# Reshaping an antibody interface with acylphosphatase

The target is acylphosphatase: MRLTALVSGHVQGVGYRLFVQRYARDLGLHGYAENLSDGKVEVIAEGDEDALNRLLHWLRRGPPHARVQAVDTQYSEETGLREFHIY

The starting antibody Fv, numbered sequentially along each chain, is: VH: QVQLQQSGPRLVRPSQTLSLTCAISGDSVSGAFVFWSWIRQSPSRGLEWLGRTLYDDKWFNDYAVSVKSRITVNPDTSRNQFTLQLNSVTPEDTALYYCARWAFYGEDDDEPPKMYWGQGTLVTVSS VL: QSALTQPASVSGSPGQSITISCTGTSSNIGGSDNINWYQQHPDKAPKVLLYEVNKRPSGVSSRFSGSKSGNTASLTISGLQAEDQADYHCSSKTSSGKTVFGGGTKLTVL

Predicted complex (target, then binder):
Amino acid sequence: MRLTALVSGHVQGVGYRLFVQRYARDLGLHGYAENLSDGKVEVIAEGDEDALNRLLHWLRRGPPHARVQAVDTQYSEETGLREFHIY
Amino acid sequence: QVQLQQSGPRLVRPSQTLSLTCAISGDSVSGAFVFWSWIRQSPSRGLEWLGRTLYDDKWFNDYAVSVKSRITVNPDTSRNQFTLQLNSVTPEDTALYYCARWAFYGEDDDEPPKMYWGQGTLVTVSS
Amino acid sequence: QSALTQPASVSGSPGQSITISCTGTSSNIGGSDNINWYQQHPDKAPKVLLYEVNKRPSGVSSRFSGSKSGNTASLTISGLQAEDQADYHCSSKTSSGKTVFGGGTKLTVL
């Protein structure tokens, strides 16, 4: 299963992508976290549905210096991504 | 400085419940971004991860498939500790049991994970 | 037995380099960025030597390095020293987020 999440708020320059990478890797998820030019962070994660739901919980919390305003989500079929990277 | 102090019995009879306690100093069991884990070690199987608990607005537990039907990890915020309960033990559960703290996130974005271990408790399951 | 396969023992002389392998499947080593190595001296708890395949915590010598190729992770110890004599364990996350370990490798420094 694939989770696509768009994260809004004060989420760039605050360690958000590293936070996501570490929790996604802990959960066995593959994909990436990427800063977008509009200030959002895009998170693409593929794996087990229960792991994706746990990641979503952490996406909404964020690291201590982030201020997460919204997390817009969409689920779809996975495409076979490998590892978890930051862009 | 974080320290983990283990306590519990050294001998348990087959079919009984193994209970171990890990007392925490220098941190809170409900602290953010940390996992509280039980790991055991035996000569025949090496290291074996059993399960973990963490707090993030609520308690989340994860257990190894091999013990999922028999294991419970219980946090106790009032005593600042967490416990392992393993039901219906057999001699195959004889091992050195460790509790451990694993922090995935620190104050710095590139800060490495930190892991702290209890001193270990050798538990023998035997008649 | 163990989900990950390590050699039971390896040996080397001071100053040499040695490599310890850790072989799994595409559902663990092959698909995981969370591959750790632990060093364990006798009667001590393990300590993290490497994390995330090849990263060293503070205080770990640059003589320790890690790599992954396909379904096999490798720990390399260069400039072998007497204090490197210990047991070495690998671990990986599975596709379901569980942790699995290798069987361990006893390193003897001759």

All structures and binding changes here come from computational prediction, not from measurement.

## The light chain at target R25 and H30

The first mutant carries light-chain E52→Q in CDR-L2, where the glutamate forms salt bridges with target R22 and R25. Predicted affinity is about level with the start, which remains the working design. Glutamine gives up both bridges but hydrogen-bonds to R25, suggesting that a neutral polar group can serve here.

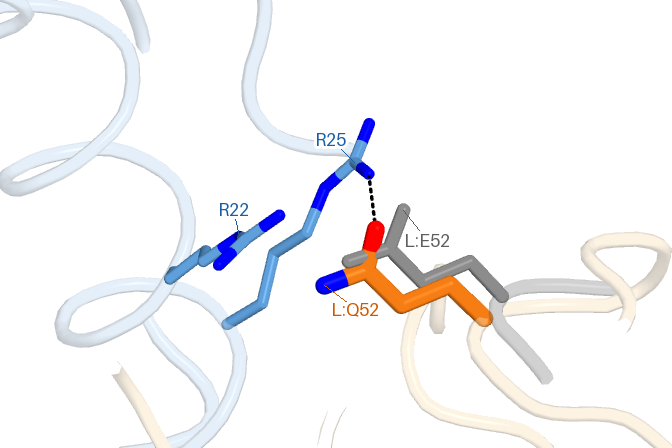
Light-chain E52→Q, with the old side chain in gray, the new one in orange, and target R22 and R25 in blue. Throughout, dashed lines are the polar contacts of just the one model drawn; the discussion ignores those that don't recur across predictions.

Light-chain G31→Q adds a side chain to a CDR-L1 residue whose backbone hydrogen-bonds to target H30. The prediction hardly moves, and glycine stays. Glutamine keeps the backbone bond and adds packing and another hydrogen bond to H30, so extra contacts alone need not bring a gain.

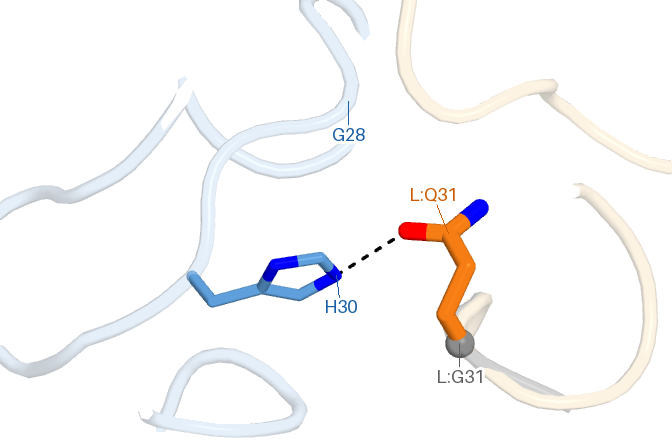
Light-chain G31→Q beside target G28 and H30.

## Around target D26, W58 and R61

Heavy-chain R52→L replaces a CDR-H2 arginine that forms a salt bridge with target D26 while lying near the like charge of target R54. This mutant comes out far behind in the prediction. It has no reliable modelled pose, so its contacts are unknown, but the lost bridge is a plausible cause.

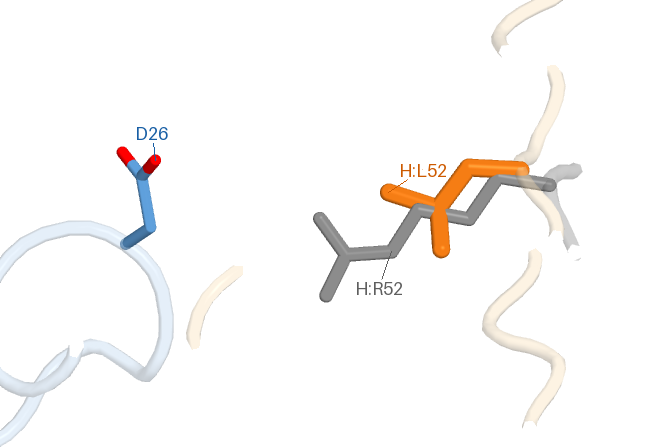
Heavy-chain R52→L with target D26.

Heavy-chain R52→Y exchanges the same partner of target D26 for an aromatic ring bearing a hydroxyl. Predicted affinity falls sharply, and the antibody cannot be placed with confidence. Bulk and hydrogen-bonding ability apparently do not substitute for the charge, and arginine stays.

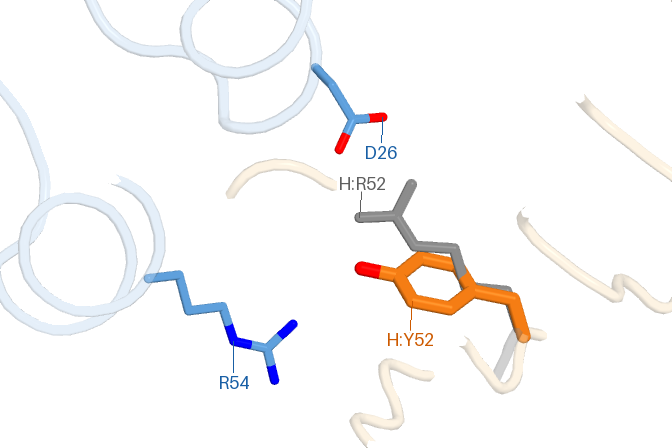
Heavy-chain R52→Y, overlaid on the earlier design's pose, with target D26 and R54.

Further along the loop, heavy-chain L54→Y replaces a leucine resting against target W58. The mutant outperforms the start in silico and becomes the working design. Tyrosine still packs against W58 and also hydrogen-bonds to target R54, while heavy-chain F33 gains contact with target W58 and R61. A ring with a polar tip seems to suit this spot, even though neighbors lose some contact with target D26 and W58.

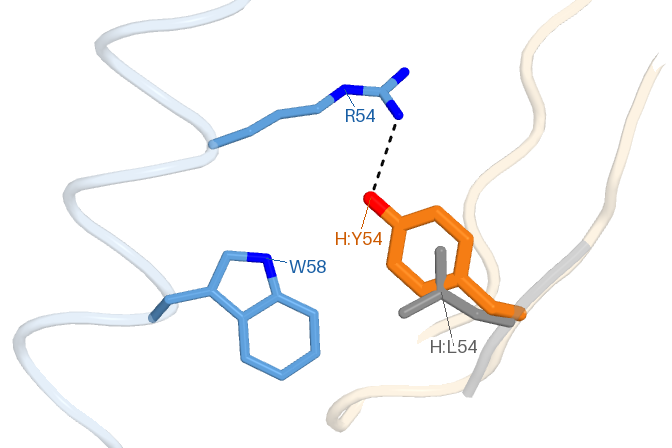
Heavy-chain L54→Y beside target R54 and W58.

In CDR-L3, light-chain K93→H changes a lysine that packs against target D26 and forms a salt bridge with it. The result is a predicted loss, so lysine is retained. Histidine, shorter and usually neutral, offers D26 only a hydrogen bond. A new bond from light-chain S96 to target D48 apparently cannot make up for the missing charge pair.

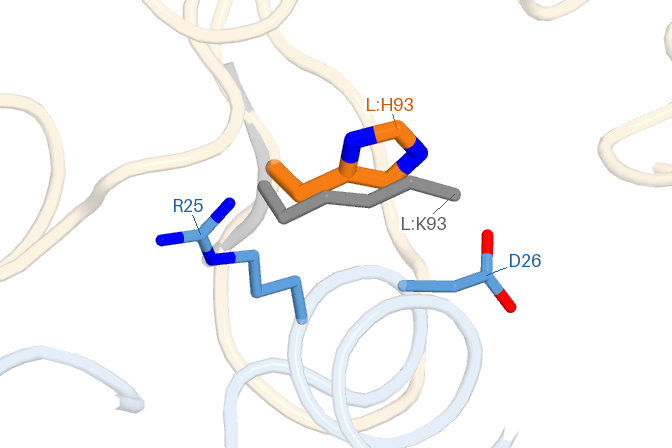
Light-chain K93→H with target R25 and D26.

Heavy-chain R52→T puts a small polar residue in place of the other side chain bridging to target D26. It underperforms badly in silico and is set aside. No dependable pose emerges, but threonine, like leucine and tyrosine, lacks the positive charge this position seems to need.

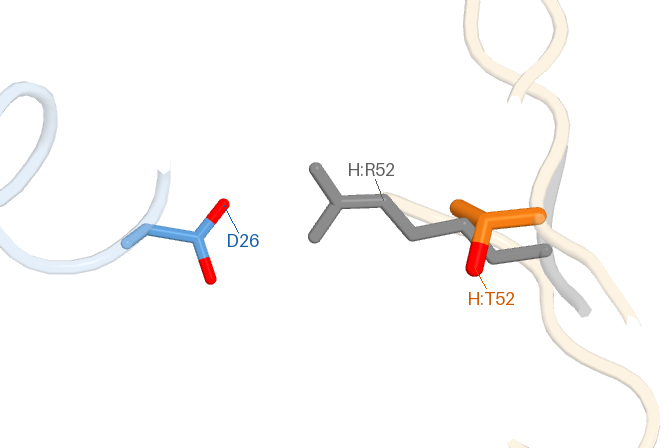
Heavy-chain R52→T with target D26.

Heavy-chain D57→T removes a CDR-H2 aspartate paired with target R61. Predicted affinity holds about steady, and the working design keeps aspartate. Threonine merely grazes target H57, while heavy-chain F35 regains packing against target D26. The lost salt bridge appears to matter much less than those to D26.

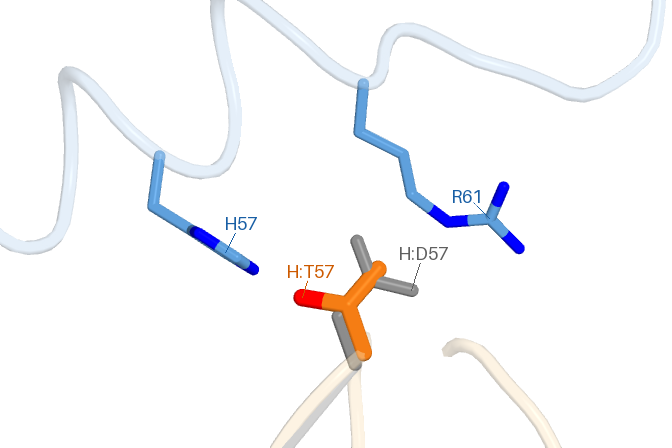
Heavy-chain D57→T near target H57 and R61.

Heavy-chain R52→L returns, now alongside heavy-chain Y54, again removing the arginine paired with target D26. The predicted loss is large, and the replacement is dropped. The pose is once more uncertain, and the nearby tyrosine does not appear to make the bridge dispensable.

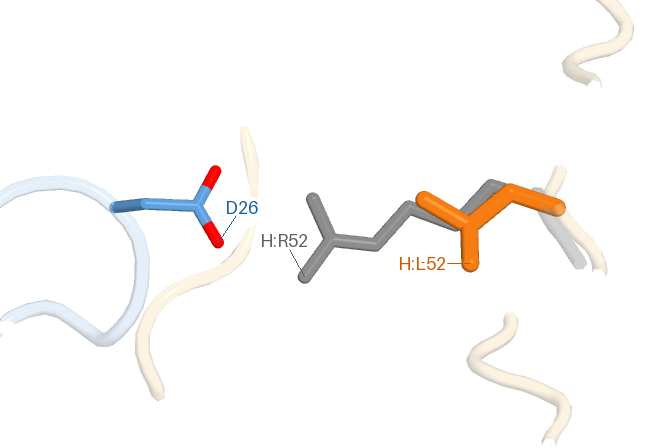
Heavy-chain R52→L, superimposed on the earlier design's pose, with target D26.

## CDR-L1 between target H30 and E83

Light-chain G31→M alters a glycine whose backbone now hydrogen-bonds to both target H30 and the backbone of target E83. The mutant roughly ties in the prediction and is not adopted. Methionine preserves both bonds and packs against H30. As with glutamine, the useful contacts probably belong to the backbone.

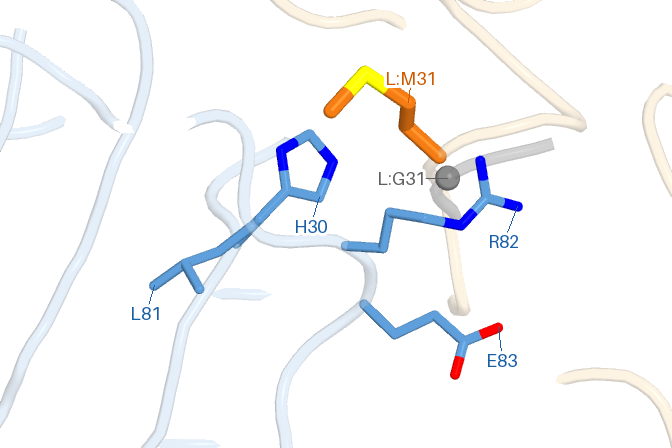
Light-chain G31→M with target H30, L81, R82 and E83.

## The surface around target F19 and Y23

Heavy-chain F33→D replaces a CDR-H1 ring that touches target F19, Y23, W58, R61 and P64. There is little predicted change, and phenylalanine stays. Aspartate retains packing only with Y23, but hydrogen-bonds to it and forms a salt bridge with R61. These polar contacts may offset the lost hydrophobic ones.

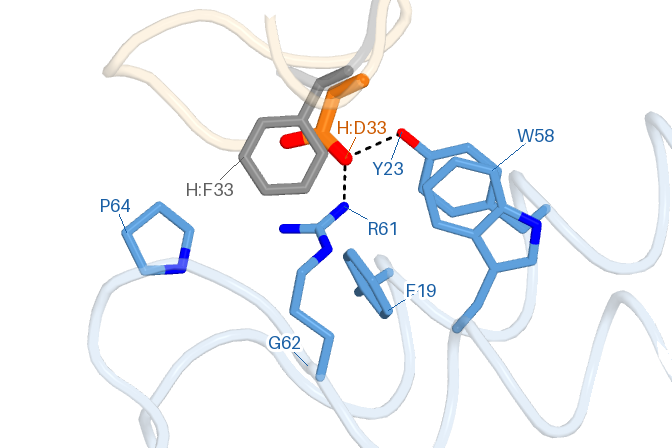
Heavy-chain F33→D among target F19, Y23, W58, R61, G62 and P64.

In CDR-H3, heavy-chain F104→P changes a residue that lies against target R22, Y23 and D26 and hydrogen-bonds to R22 through its backbone. Predicted affinity rises, and proline is carried forward. It keeps that bond and the packing with R22 and Y23. Elsewhere, heavy-chain F33 gains a backbone bond to target Y23, and heavy-chain F35 and Y105 reach target D26 and L18, respectively. Proline restricts backbone motion and may hold the loop in a shape that seats the surrounding residues better.

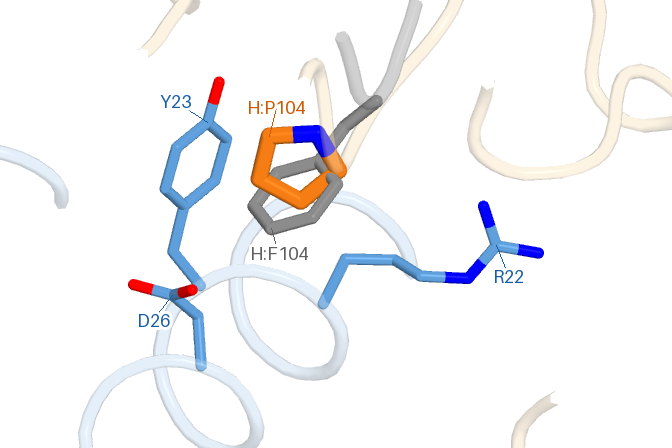
Heavy-chain F104→P beside target R22, Y23 and D26.

Heavy-chain F33→M puts a flexible side chain in place of the ring lying among target F19, Y23, W58, R61 and P64. It comes out ahead in the prediction and joins the working design. Methionine keeps the backbone bond to Y23 and packs against all of these except Y23, while heavy-chain D110 and P112 gain contacts with target R22. Its flexibility may let it fit the patch while CDR-H3 settles closer.

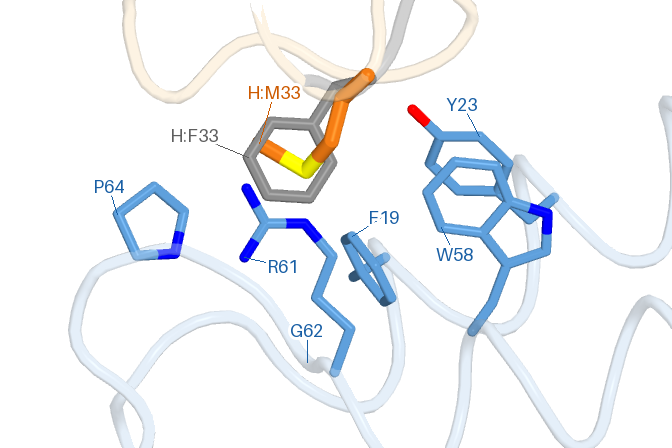
Heavy-chain F33→M among target F19, Y23, W58, R61, G62 and P64.

## The target's R54–R61 helix and the base of CDR-H3

Heavy-chain D56→L replaces an aspartate that packs against target H57, W58 and R61, hydrogen-bonds to H57 and forms a salt bridge with R61. The replacement is expected to help, and it is kept. Leucine retains only the packing, while heavy-chain D57 takes up a hydrogen bond and packing with target H57. A likely explanation is that leucine covers this surface without the cost of stripping water from a charged group.

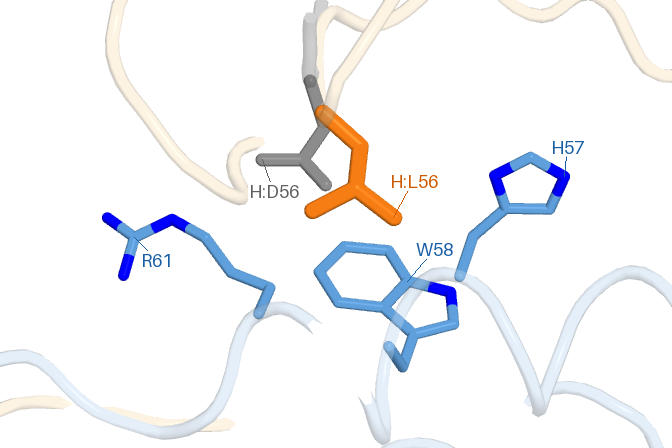
Heavy-chain D56→L with target H57, W58 and R61.

Heavy-chain Y54→E introduces an acid where tyrosine hydrogen-bonds to target R54 and leans on target W58. Predicted affinity falls, so tyrosine stays. Glutamate forms a salt bridge with R54 but loses the W58 packing, and heavy-chain D62 loses its own bridge to that arginine. The mutant seems to trade one bridge for another while giving up useful packing.

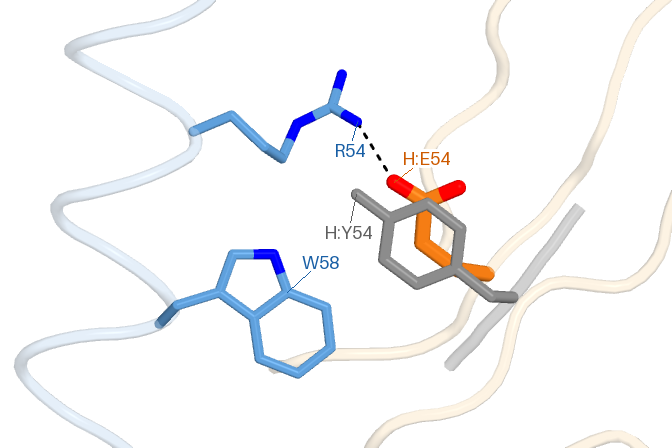
Heavy-chain Y54→E beside target R54 and W58.

Heavy-chain L56→I moves the branch point of the side chain covering target H57, W58 and R61. The two perform about equally in silico, and leucine remains. Isoleucine touches the same residues plus target R54, suggesting that nonpolar character matters more here than exact shape.

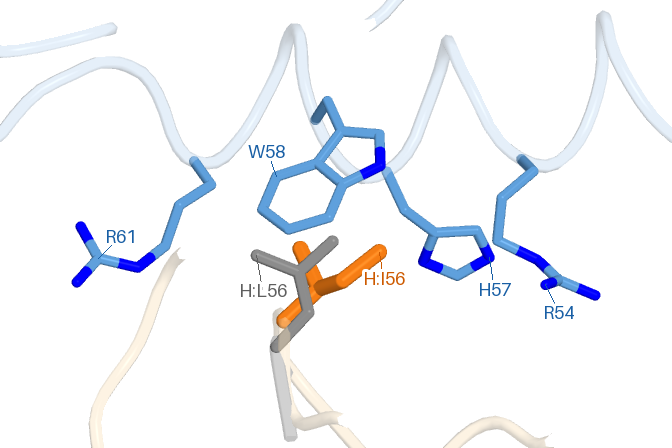
Heavy-chain L56→I with target R54, H57, W58 and R61.

Heavy-chain P113→F changes a CDR-H3 proline that has no consistent contact with the target. The prediction is essentially unchanged, as is the working design. Phenylalanine finds no lasting partner either, which probably explains why the extra bulk makes little difference.

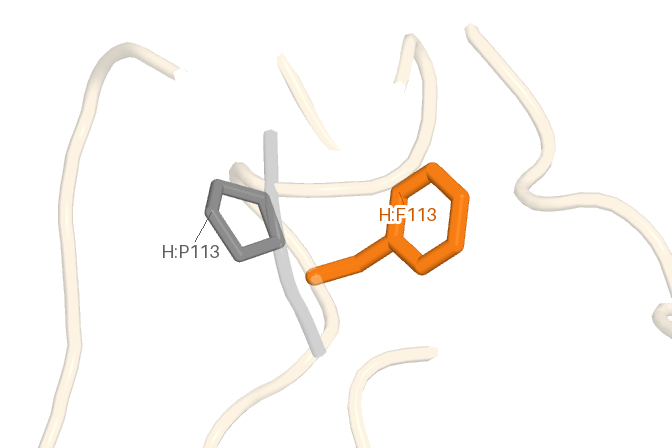
Heavy-chain P113→F, with the old binder overlaid on the new pose and no target residue close enough to draw.

Heavy-chain Y54→K places a positive charge where tyrosine meets target R54 and W58. The mutant falls far behind in the prediction and is not kept. Its pose is too uncertain to read, but repulsion from R54, added to poorer packing against W58, could explain why it fares worse than glutamate.

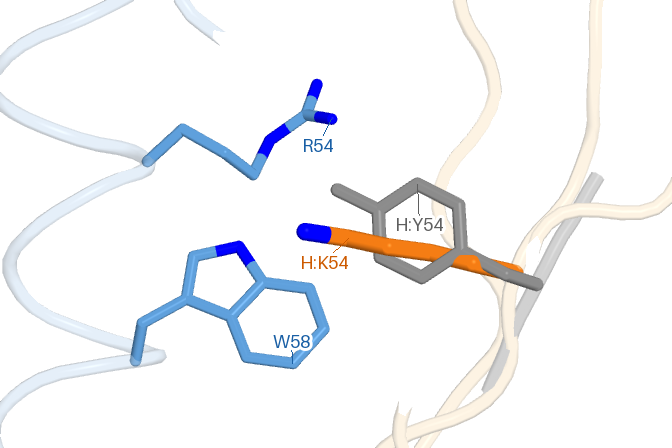
Heavy-chain Y54→K, overlaid on the earlier design's pose, with target R54 and W58.

## The whole interface

The best design carries heavy-chain F33→M, L54→Y, D56→L and F104→P. It comes out far ahead of the start in the prediction, with a confidently modelled interface.

Its sequence is: VH: QVQLQQSGPRLVRPSQTLSLTCAISGDSVSGAMVFWSWIRQSPSRGLEWLGRTYYLDKWFNDYAVSVKSRITVNPDTSRNQFTLQLNSVTPEDTALYYCARWAPYGEDDDEPPKMYWGQGTLVTVSS VL: QSALTQPASVSGSPGQSITISCTGTSSNIGGSDNINWYQQHPDKAPKVLLYEVNKRPSGVSSRFSGSKSGNTASLTISGLQAEDQADYHCSSKTSSGKTVFGGGTKLTVL

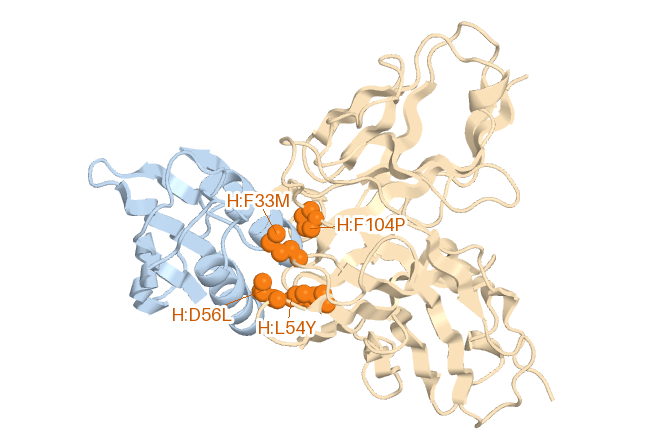
The final complex, with the target in pale blue, the antibody in pale orange and the side chains that differ from the start as orange spheres.

The predictions favor positive partners for target D26, above all arginine at heavy-chain 52, supported by lysine at light-chain 93. Around target W58, they favor uncharged heavy-chain residues that pack well: methionine at 33, which also reaches target F19 and P64, tyrosine at 54, which also bonds to target R54, and leucine or isoleucine at 56. Against target R22 and Y23, proline is preferred to phenylalanine at heavy-chain 104.

Light-chain 31 and 52 and heavy-chain 57 and 113 tolerate the replacements tried, with no predicted gain. The changes to avoid, as modelled, are removing either salt bridge to target D26 and putting a charge of either sign at heavy-chain 54.